# Designing a minibinder against a Thiothrix MarR regulator

This site asks a binder to cover nonpolar side chains that lie among charged ones. Leucine, isoleucine and proline share the surface with lysine, arginine and aspartate, so a partner has to exclude water without leaving charges unpaired. The target is a MarR-family DNA-binding transcriptional regulator from Thiothrix, possibly a single domain of it, and the binder is a 92-residue miniprotein.

Target sequence: MNKLELENFLPYHLSITSEMVSRALSKVYADFGVTIPEWRVMVHLNHHGSLTPSQLGVATSMDKARVSRALILMDKKALISRQVDQWDKRVAHICLTDTGKDLFTQIEPEVMAWNACLARDMPDQQHDDLLQALKTVETWCKAQGDSTSEADYDD

Starting binder: DEEEEYEYFIIIDGEFENEEDKEELLDKIAEVLKEFGLDELVEILEENSDDAAEMYMLLTIHGDEIFVVVLLIDENGNELVFEFQGESEVDQ

Co-folded model of the target and the binder:
Amino acid sequence: MNKLELENFLPYHLSITSEMVSRALSKVYADFGVTIPEWRVMVHLNHHGSLTPSQLGVATSMDKARVSRALILMDKKALISRQVDQWDKRVAHICLTDTGKDLFTQIEPEVMAWNACLARDMPDQQHDDLLQALKTVETWCKAQGDSTSEADYDD
Amino acid sequence: DEEEEYEYFIIIDGEFENEEDKEELLDKIAEVLKEFGLDELVEILEENSDDAAEMYMLLTIHGDEIFVVVLLIDENGNELVFEFQGESEVDQ
Repeated sequence: MNKLELENFLPYHLSITSEMVSRALSKVYADFGVTIPEWRVMVHLNHHGSLTPSQLGVATSMDKARVSRALILMDKKALISRQVDQWDKRVAHICLTDTGKDLFTQIEPEVMAWNACLARDMPDQQHDDLLQALKTVETWCKAQGDSTSEADYDD
Repeated sequence: DEEEEYEYFIIIDGEFENEEDKEELLDKIAEVLKEFGLDELVEILEENSDDAAEMYMLLTIHGDEIFVVVLLIDENGNELVFEFQGESEVDQ
């Protein structure tokens, strides 16, 4: 009889490991006055250039309330600004300010050093294998949302 | 064929040192909320803003959905958060 055993249940391990990694990494950037939600927003704004609040929710996997609170606090810290689309003035995006970009530049080498230490301490090839396995899971999950059932037709 | 969903947002923020500046910011937030038909949130904000030393609002419009967060922070740093999600009845 197959019963749920947490030690062998992938969703449990992904959830716990993500939490542990986020907390450990946060100690690196907390010295710069940045919280976990704010760091996630900074990373995605740096990568994409600009995003809307809804796009940030998707990118960071955070709900609307958590994204909104992070944006409010980052605006208070002068880390973000609103940028109006040059082609449609009713469209607006959030981007890092020069202050936000400078702060990211200060944090980035510390985060990269932390990540390099984690990778170096993993057994041979395990880091690359883990990344590939995570990408495989991501692709599988996306396919579940888009899948079209072939059970609609008979042989 | 790309689906376009417009997302518009307003951020109102401010620290204030006196009651006059606080009332001015509260009126500005209320004016925006009333413009979008959120008069009930204005009442809630007014009932809960007495102890606030800082006020912030993010209002997001995405398609026909409105999402609002108002953050109040008192002099001791205690936070009070109000969230509202609504839809336009016009697209019905």

The structures and binding effects here are a model's best guesses, and none has been measured. Each round modifies the running best, initially the starting binder, and is compared with it. Changes always refer to binder residues.

## Round 1: Y8L, E54D, E79Q

With Y8L, E54D and E79Q, the binder is predicted to bind worse. In the starting design, Y8 on the first strand only grazes target R82 and R90, while E54 and E79 form salt bridges with target K76 and R69. Shortening one acid and neutralizing the other may weaken those pairings, but the model cannot place the variant reliably. The starting design remains the running best.

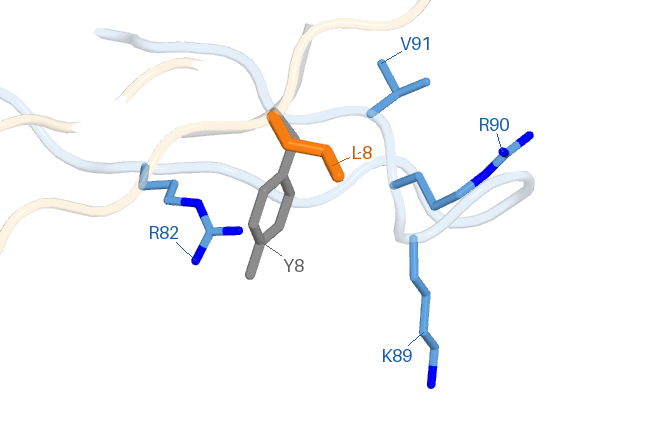
Y8L with target R82, K89, R90 and V91, showing the old side chain in gray, the new one in orange and the target's residues in blue. Only one of the repeated predictions is pictured each time, with dashes for its possible hydrogen bonds; the text counts only contacts that most of the models share.

## Round 2: Y6A, Y56R, L71E

Together, Y6A, Y56R and L71E are predicted to be severely damaging and are dropped. Binder Y6, in a loop, rests against target D88 and V91. On the sheet, binder Y56 and L71 both cover target I72, and Y56 also meets target K76. No dependable pose emerges, but placing charges around an isoleucine, one of them a cation near a lysine, is plausibly costly.

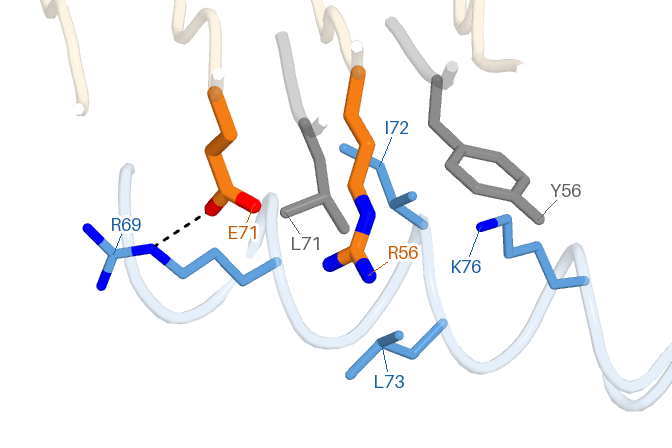
Y56R and L71E with target R69, I72, L73 and K76.

## Round 3: F9V, E54T

The predicted effect of F9V with E54T is strongly negative, so neither is kept. Binder F9, on the first strand, nestles among target P53, R82, A92, H93 and I94, with a backbone hydrogen bond to R82. Valine probably fills too little of that space, and threonine cannot reproduce E54's salt bridge with target K76. The variant's placement is uncertain, and either loss could be responsible.

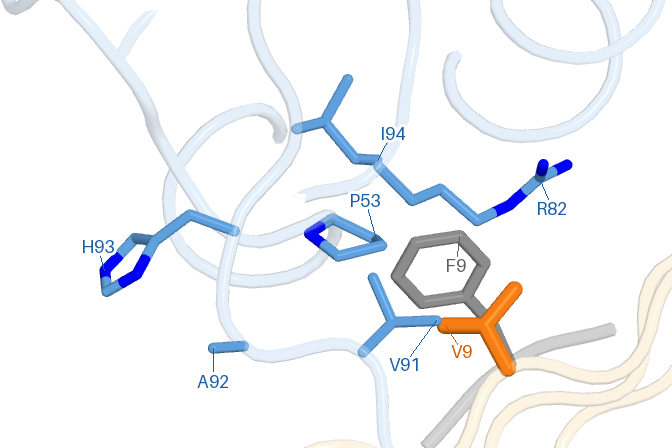
F9V with target P53, R82, V91, A92, H93 and I94.

## Round 4: I11M, E43A, D51K

The combination of I11M, E43A and D51K is predicted to be beneficial and becomes the running best. On the first strand, M11 lies against target D75 as the isoleucine did, and binder L58 gains contact with target L71. Position 43, in a helix, and position 51, in a loop, have no lasting contact with the target before or after. Flexible methionine may let the sheet settle more closely, although the other changes could act through the binder's fold or overall charge.

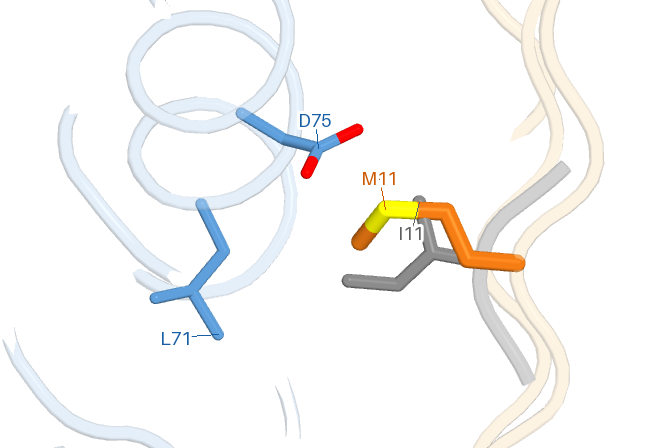
I11M with target L71 and D75.

## Round 5: Y56H, V81E

Y56H and V81E yield a design that is more likely to bind, by the model, and both carry forward. On the second strand, the smaller H56 ring keeps tyrosine's contacts with target I72 and K76. On the fourth, V81 had no stable partner, whereas E81 forms a salt bridge with target R69, already the partner of binder E79. This new charge pair is the likeliest explanation, though it is not tested alone.

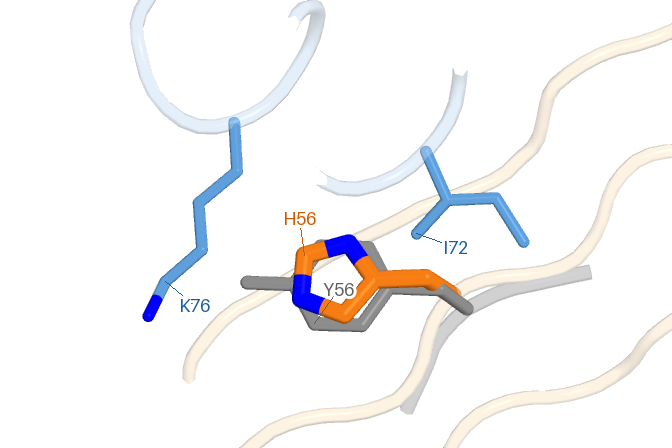
Y56H with target I72 and K76.

## Round 6: E54D

On its own, E54D is predicted to be deleterious, and glutamate stays. This second-strand position keeps its salt bridge with target K76, and binder E15 also pairs with that lysine, so the contacts do not explain the decline. Aspartate is one methylene shorter and may reach the lysine with poorer geometry.

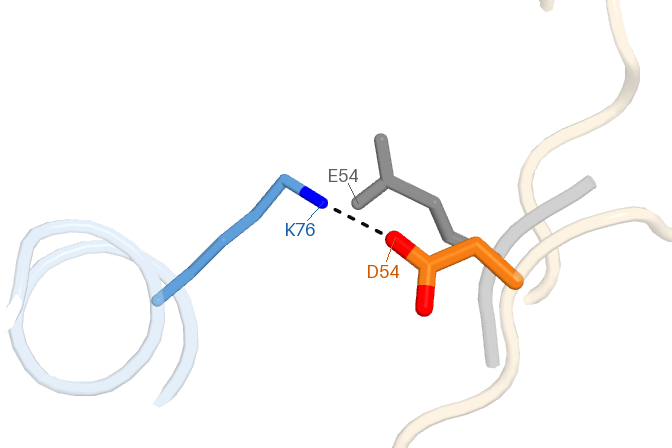
E54D with target K76.

## Round 7: D13S

D13S is predicted to be advantageous and joins the running best. Binder D13, on the first strand, holds a negative charge close to target D75. The small, neutral serine makes only glancing contact there. Since nothing else is changed, the gain belongs to this substitution and probably comes from relieving repulsion.

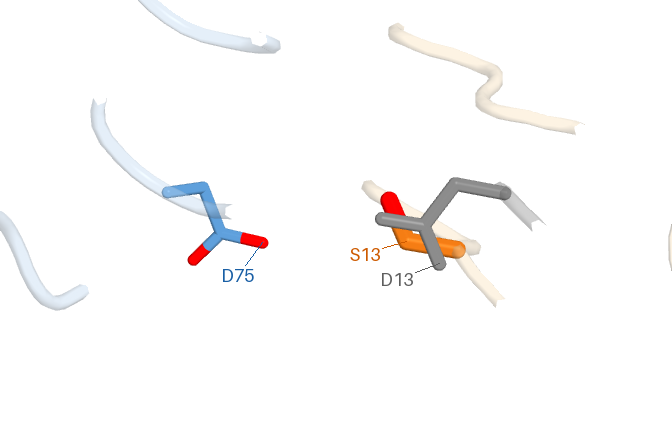
D13S with target D75.

## Round 8: Y6T, E7V, M11E

Y6T, E7V and M11E leave a design that is predicted to bind far worse, and it is set aside. In the running best, Y6 hydrogen-bonds to target R90, and its loop neighbor E7 hydrogen-bonds to target T52 and S54 and, backbone to backbone, to A92. Binder M11 touches target L71 and D75. The variant has no trustworthy pose, but valine cannot make E7's side-chain bonds, and E11 would put an acid near target D75 again.

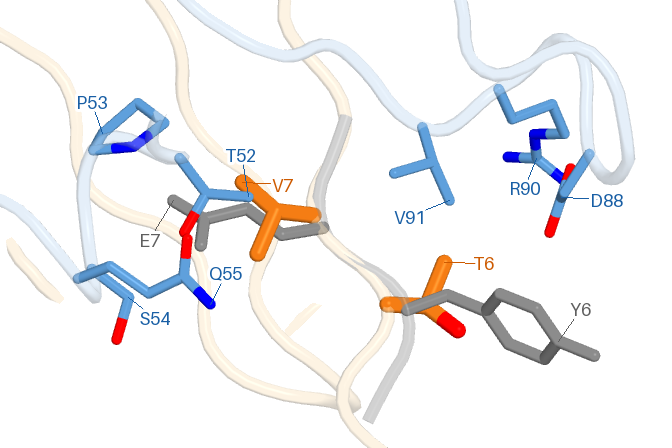
E7V and Y6T with target T52, P53, S54, Q55, D88, R90 and V91.

## Round 9: Y6R, V32A, V69L

Y6R, V32A and V69L are predicted to be neutral as a set, leaving the running best as it is. R6 still touches target R90 but replaces a hydrogen bond with a meeting of like charges. On the third strand, L69 contacts target A65 and S68 where valine contacted S68 and I72, and binder E83 loses touch with target A65. Helical position 32 stays out of the interface. These effects may be small or may cancel.

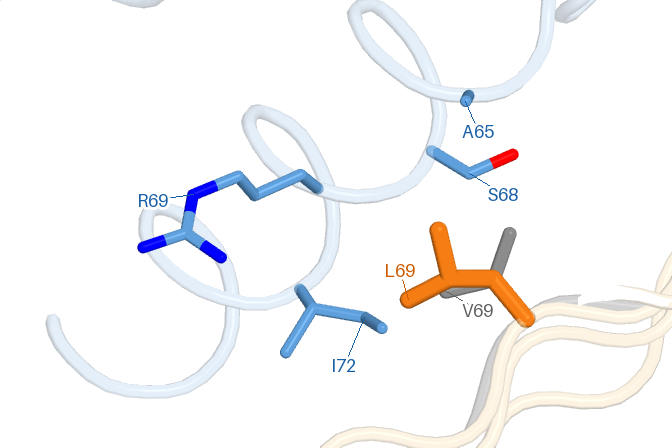
V69L with target A65, S68, R69 and I72.

## Round 10: E15Q, E81Y

The model finds binding less likely with E15Q and E81Y, so both glutamates remain. Y81 leans against target R69 but cannot form the salt bridge. Q15, on the first strand, loses glutamate's faint contact with target K76, and binder E83 leaves target A65. Together with round 5, this suggests that charge matters more than bulk at position 81.

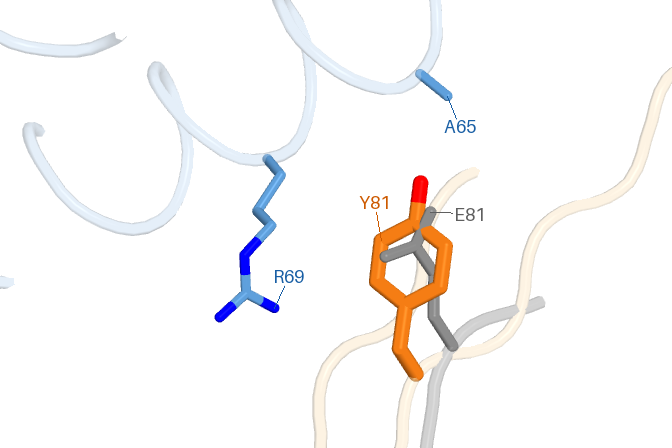
E81Y with target A65 and R69.

## Round 11: E7R, E54M, F67E

For E7R, E54M and F67E, the predicted effect is sharply negative, and the set is discarded. It removes the carboxylate that bonds to target T52 and S54, the acid paired with target K76, and the third-strand ring lying across target K64 and A65. The model settles on no convincing arrangement, so the cost cannot be apportioned.

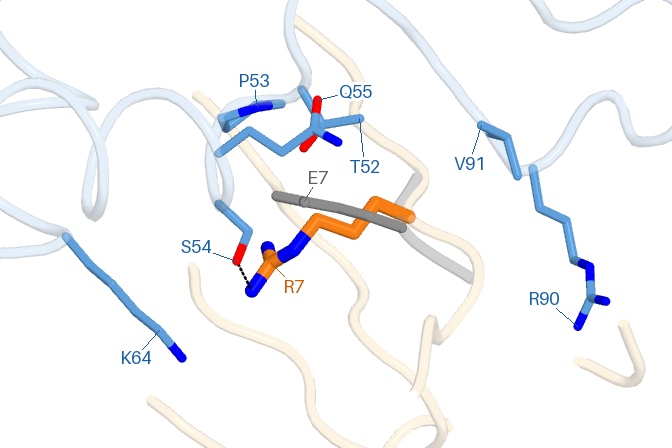
E7R with target T52, P53, S54, Q55, K64, R90 and V91.

## Round 12: E7G, Y8H, E65D

The variant with E7G, Y8H and E65D is predicted to bind worse and is not kept. G7 loses the hydrogen bonds to target T52, S54 and A92 and merely skims target R90, V91 and A92. H8 gives up tyrosine's contact with target R90 and just brushes V91. On the third strand, D65 loses the salt bridge with target K64. The shorter side chains appear to loosen the interface in several places.

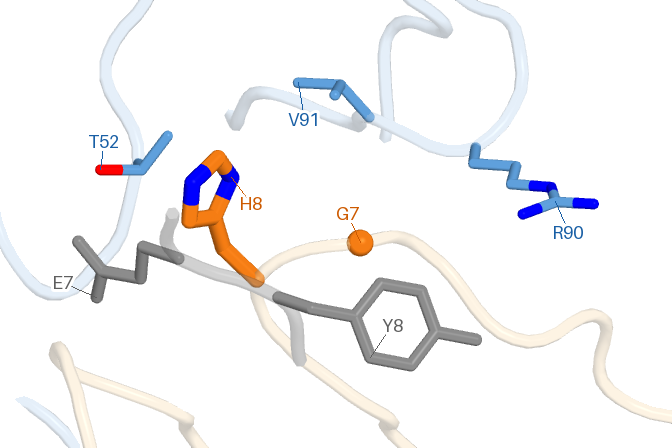
E7G and Y8H with target T52, R90 and V91, with the old binder laid onto the new pose.

## Round 13: F9M, E23Q, F84A

F9M, E23Q and F84A are predicted to be advantageous together and form the new running best. M9 keeps contact with target R82, A92 and I94, releases P53, and trades a backbone hydrogen bond to R82 for one to R90. Positions 23, in a helix, and 84, on the fourth strand, have no persistent target contact.

Elsewhere, binder E7 gains contact with target P53, Y8 meets target V91, and H62 hydrogen-bonds to target S54. Binder Y6, M11 and E83 lose contact with target R90, L71 and A65, respectively. Methionine may fill the space that valine could not while letting the strand shift, but its contribution is not isolated.

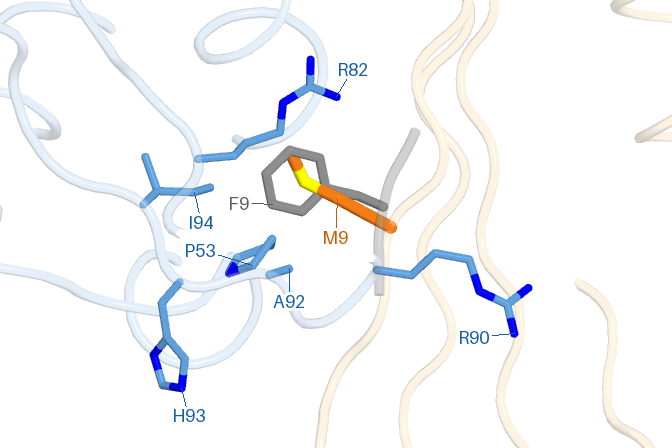
F9M with target P53, R82, R90, A92, H93 and I94.

## Round 14: Y6R, H62D, V68A

Y6R, H62D and V68A are predicted to be tolerated, with no clear gain, and are not adopted. R6 keeps the contact with target V91 and adds a salt bridge with target D85. D62 preserves the hydrogen bond to target S54, third-strand position 68 stays clear of the target, and binder E81 gains closer contact with target R69. An exposed salt bridge may add little because water already solvates its charges well.

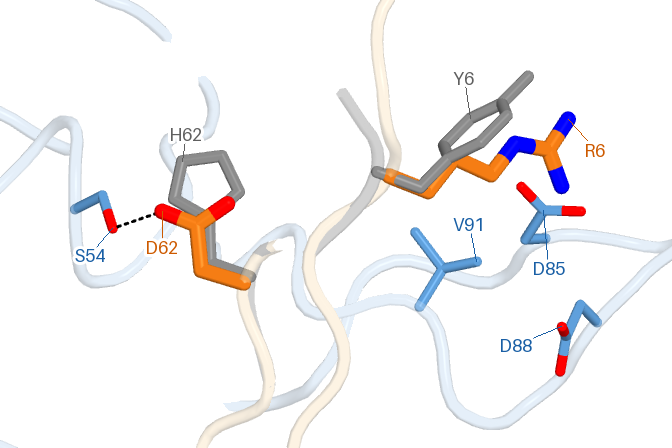
Y6R and H62D with target S54, D85, D88 and V91.

## Round 15: H62D

H62D alone is predicted to be neutral, and histidine is retained. Either side chain hydrogen-bonds from the second strand to target S54, although with aspartate binder V69 loses contact with target A65. The hydroxyl of S54 seems to accept either polar partner.

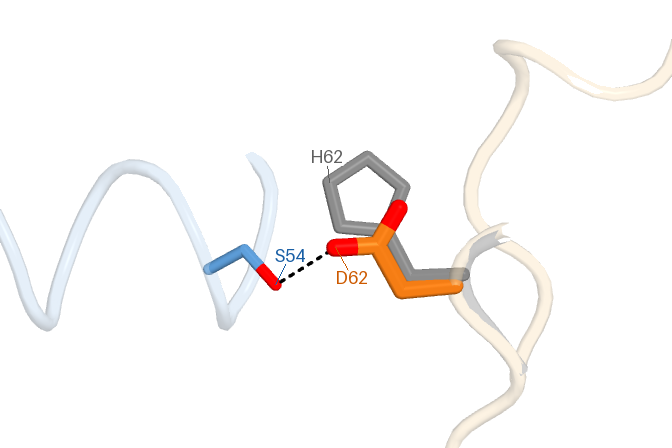
H62D with target S54.

## The final design and what the target favors

The overall best design comes from round 13 and carries F9M, I11M, D13S, E23Q, E43A, D51K, Y56H, V81E and F84A. It is predicted to bind far better than the starting binder, with a confidently modelled interface.

Final binder: DEEEEYEYMIMISGEFENEEDKQELLDKIAEVLKEFGLDELVAILEENSDKAAEMHMLLTIHGDEIFVVVLLIDENGNELEFEAQGESEVDQ

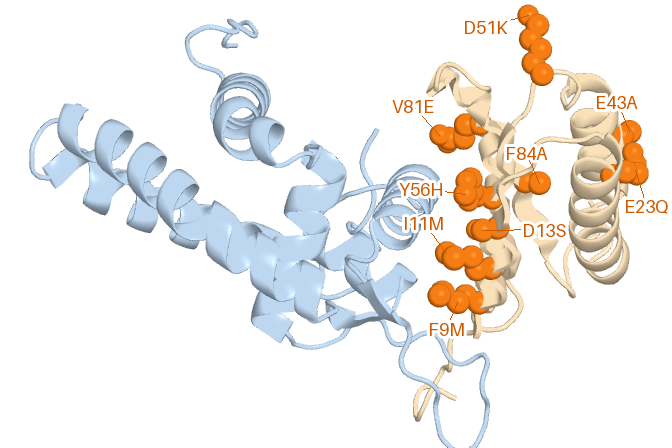
The whole final complex, with the target in pale blue, the binder in pale orange and side chains that differ from the start as orange spheres.

The predictions favor a largely nonpolar sheet laid over the target's helical residues. Binder L58 and V69, with the H56 ring, cover target I72, while binder T60, F67 and L71 meet target P53, A65 and L73, respectively. Position 9 suits a long hydrophobic side chain against target R82, A92 and I94, with binder Y8 beside it on target R90 and V91.

Around this center, the model favors glutamate at binder position 7 for target T52 and S54, at 54 for K76, at 65 for K64, and at 79 and 81 for R69. Near target D75 it favors neutral residues, such as binder M11 and S13. Position 62 accepts histidine or aspartate, and position 6 appears to accept tyrosine or arginine.

The clearest things to avoid, by these predictions, are an acid at position 13 and a shorter acid at 54, each tested alone. Evidence from grouped changes also argues against replacing E7, shrinking position 9 to valine, removing the charge at 81, or putting charges on the binder residues that cover target I72.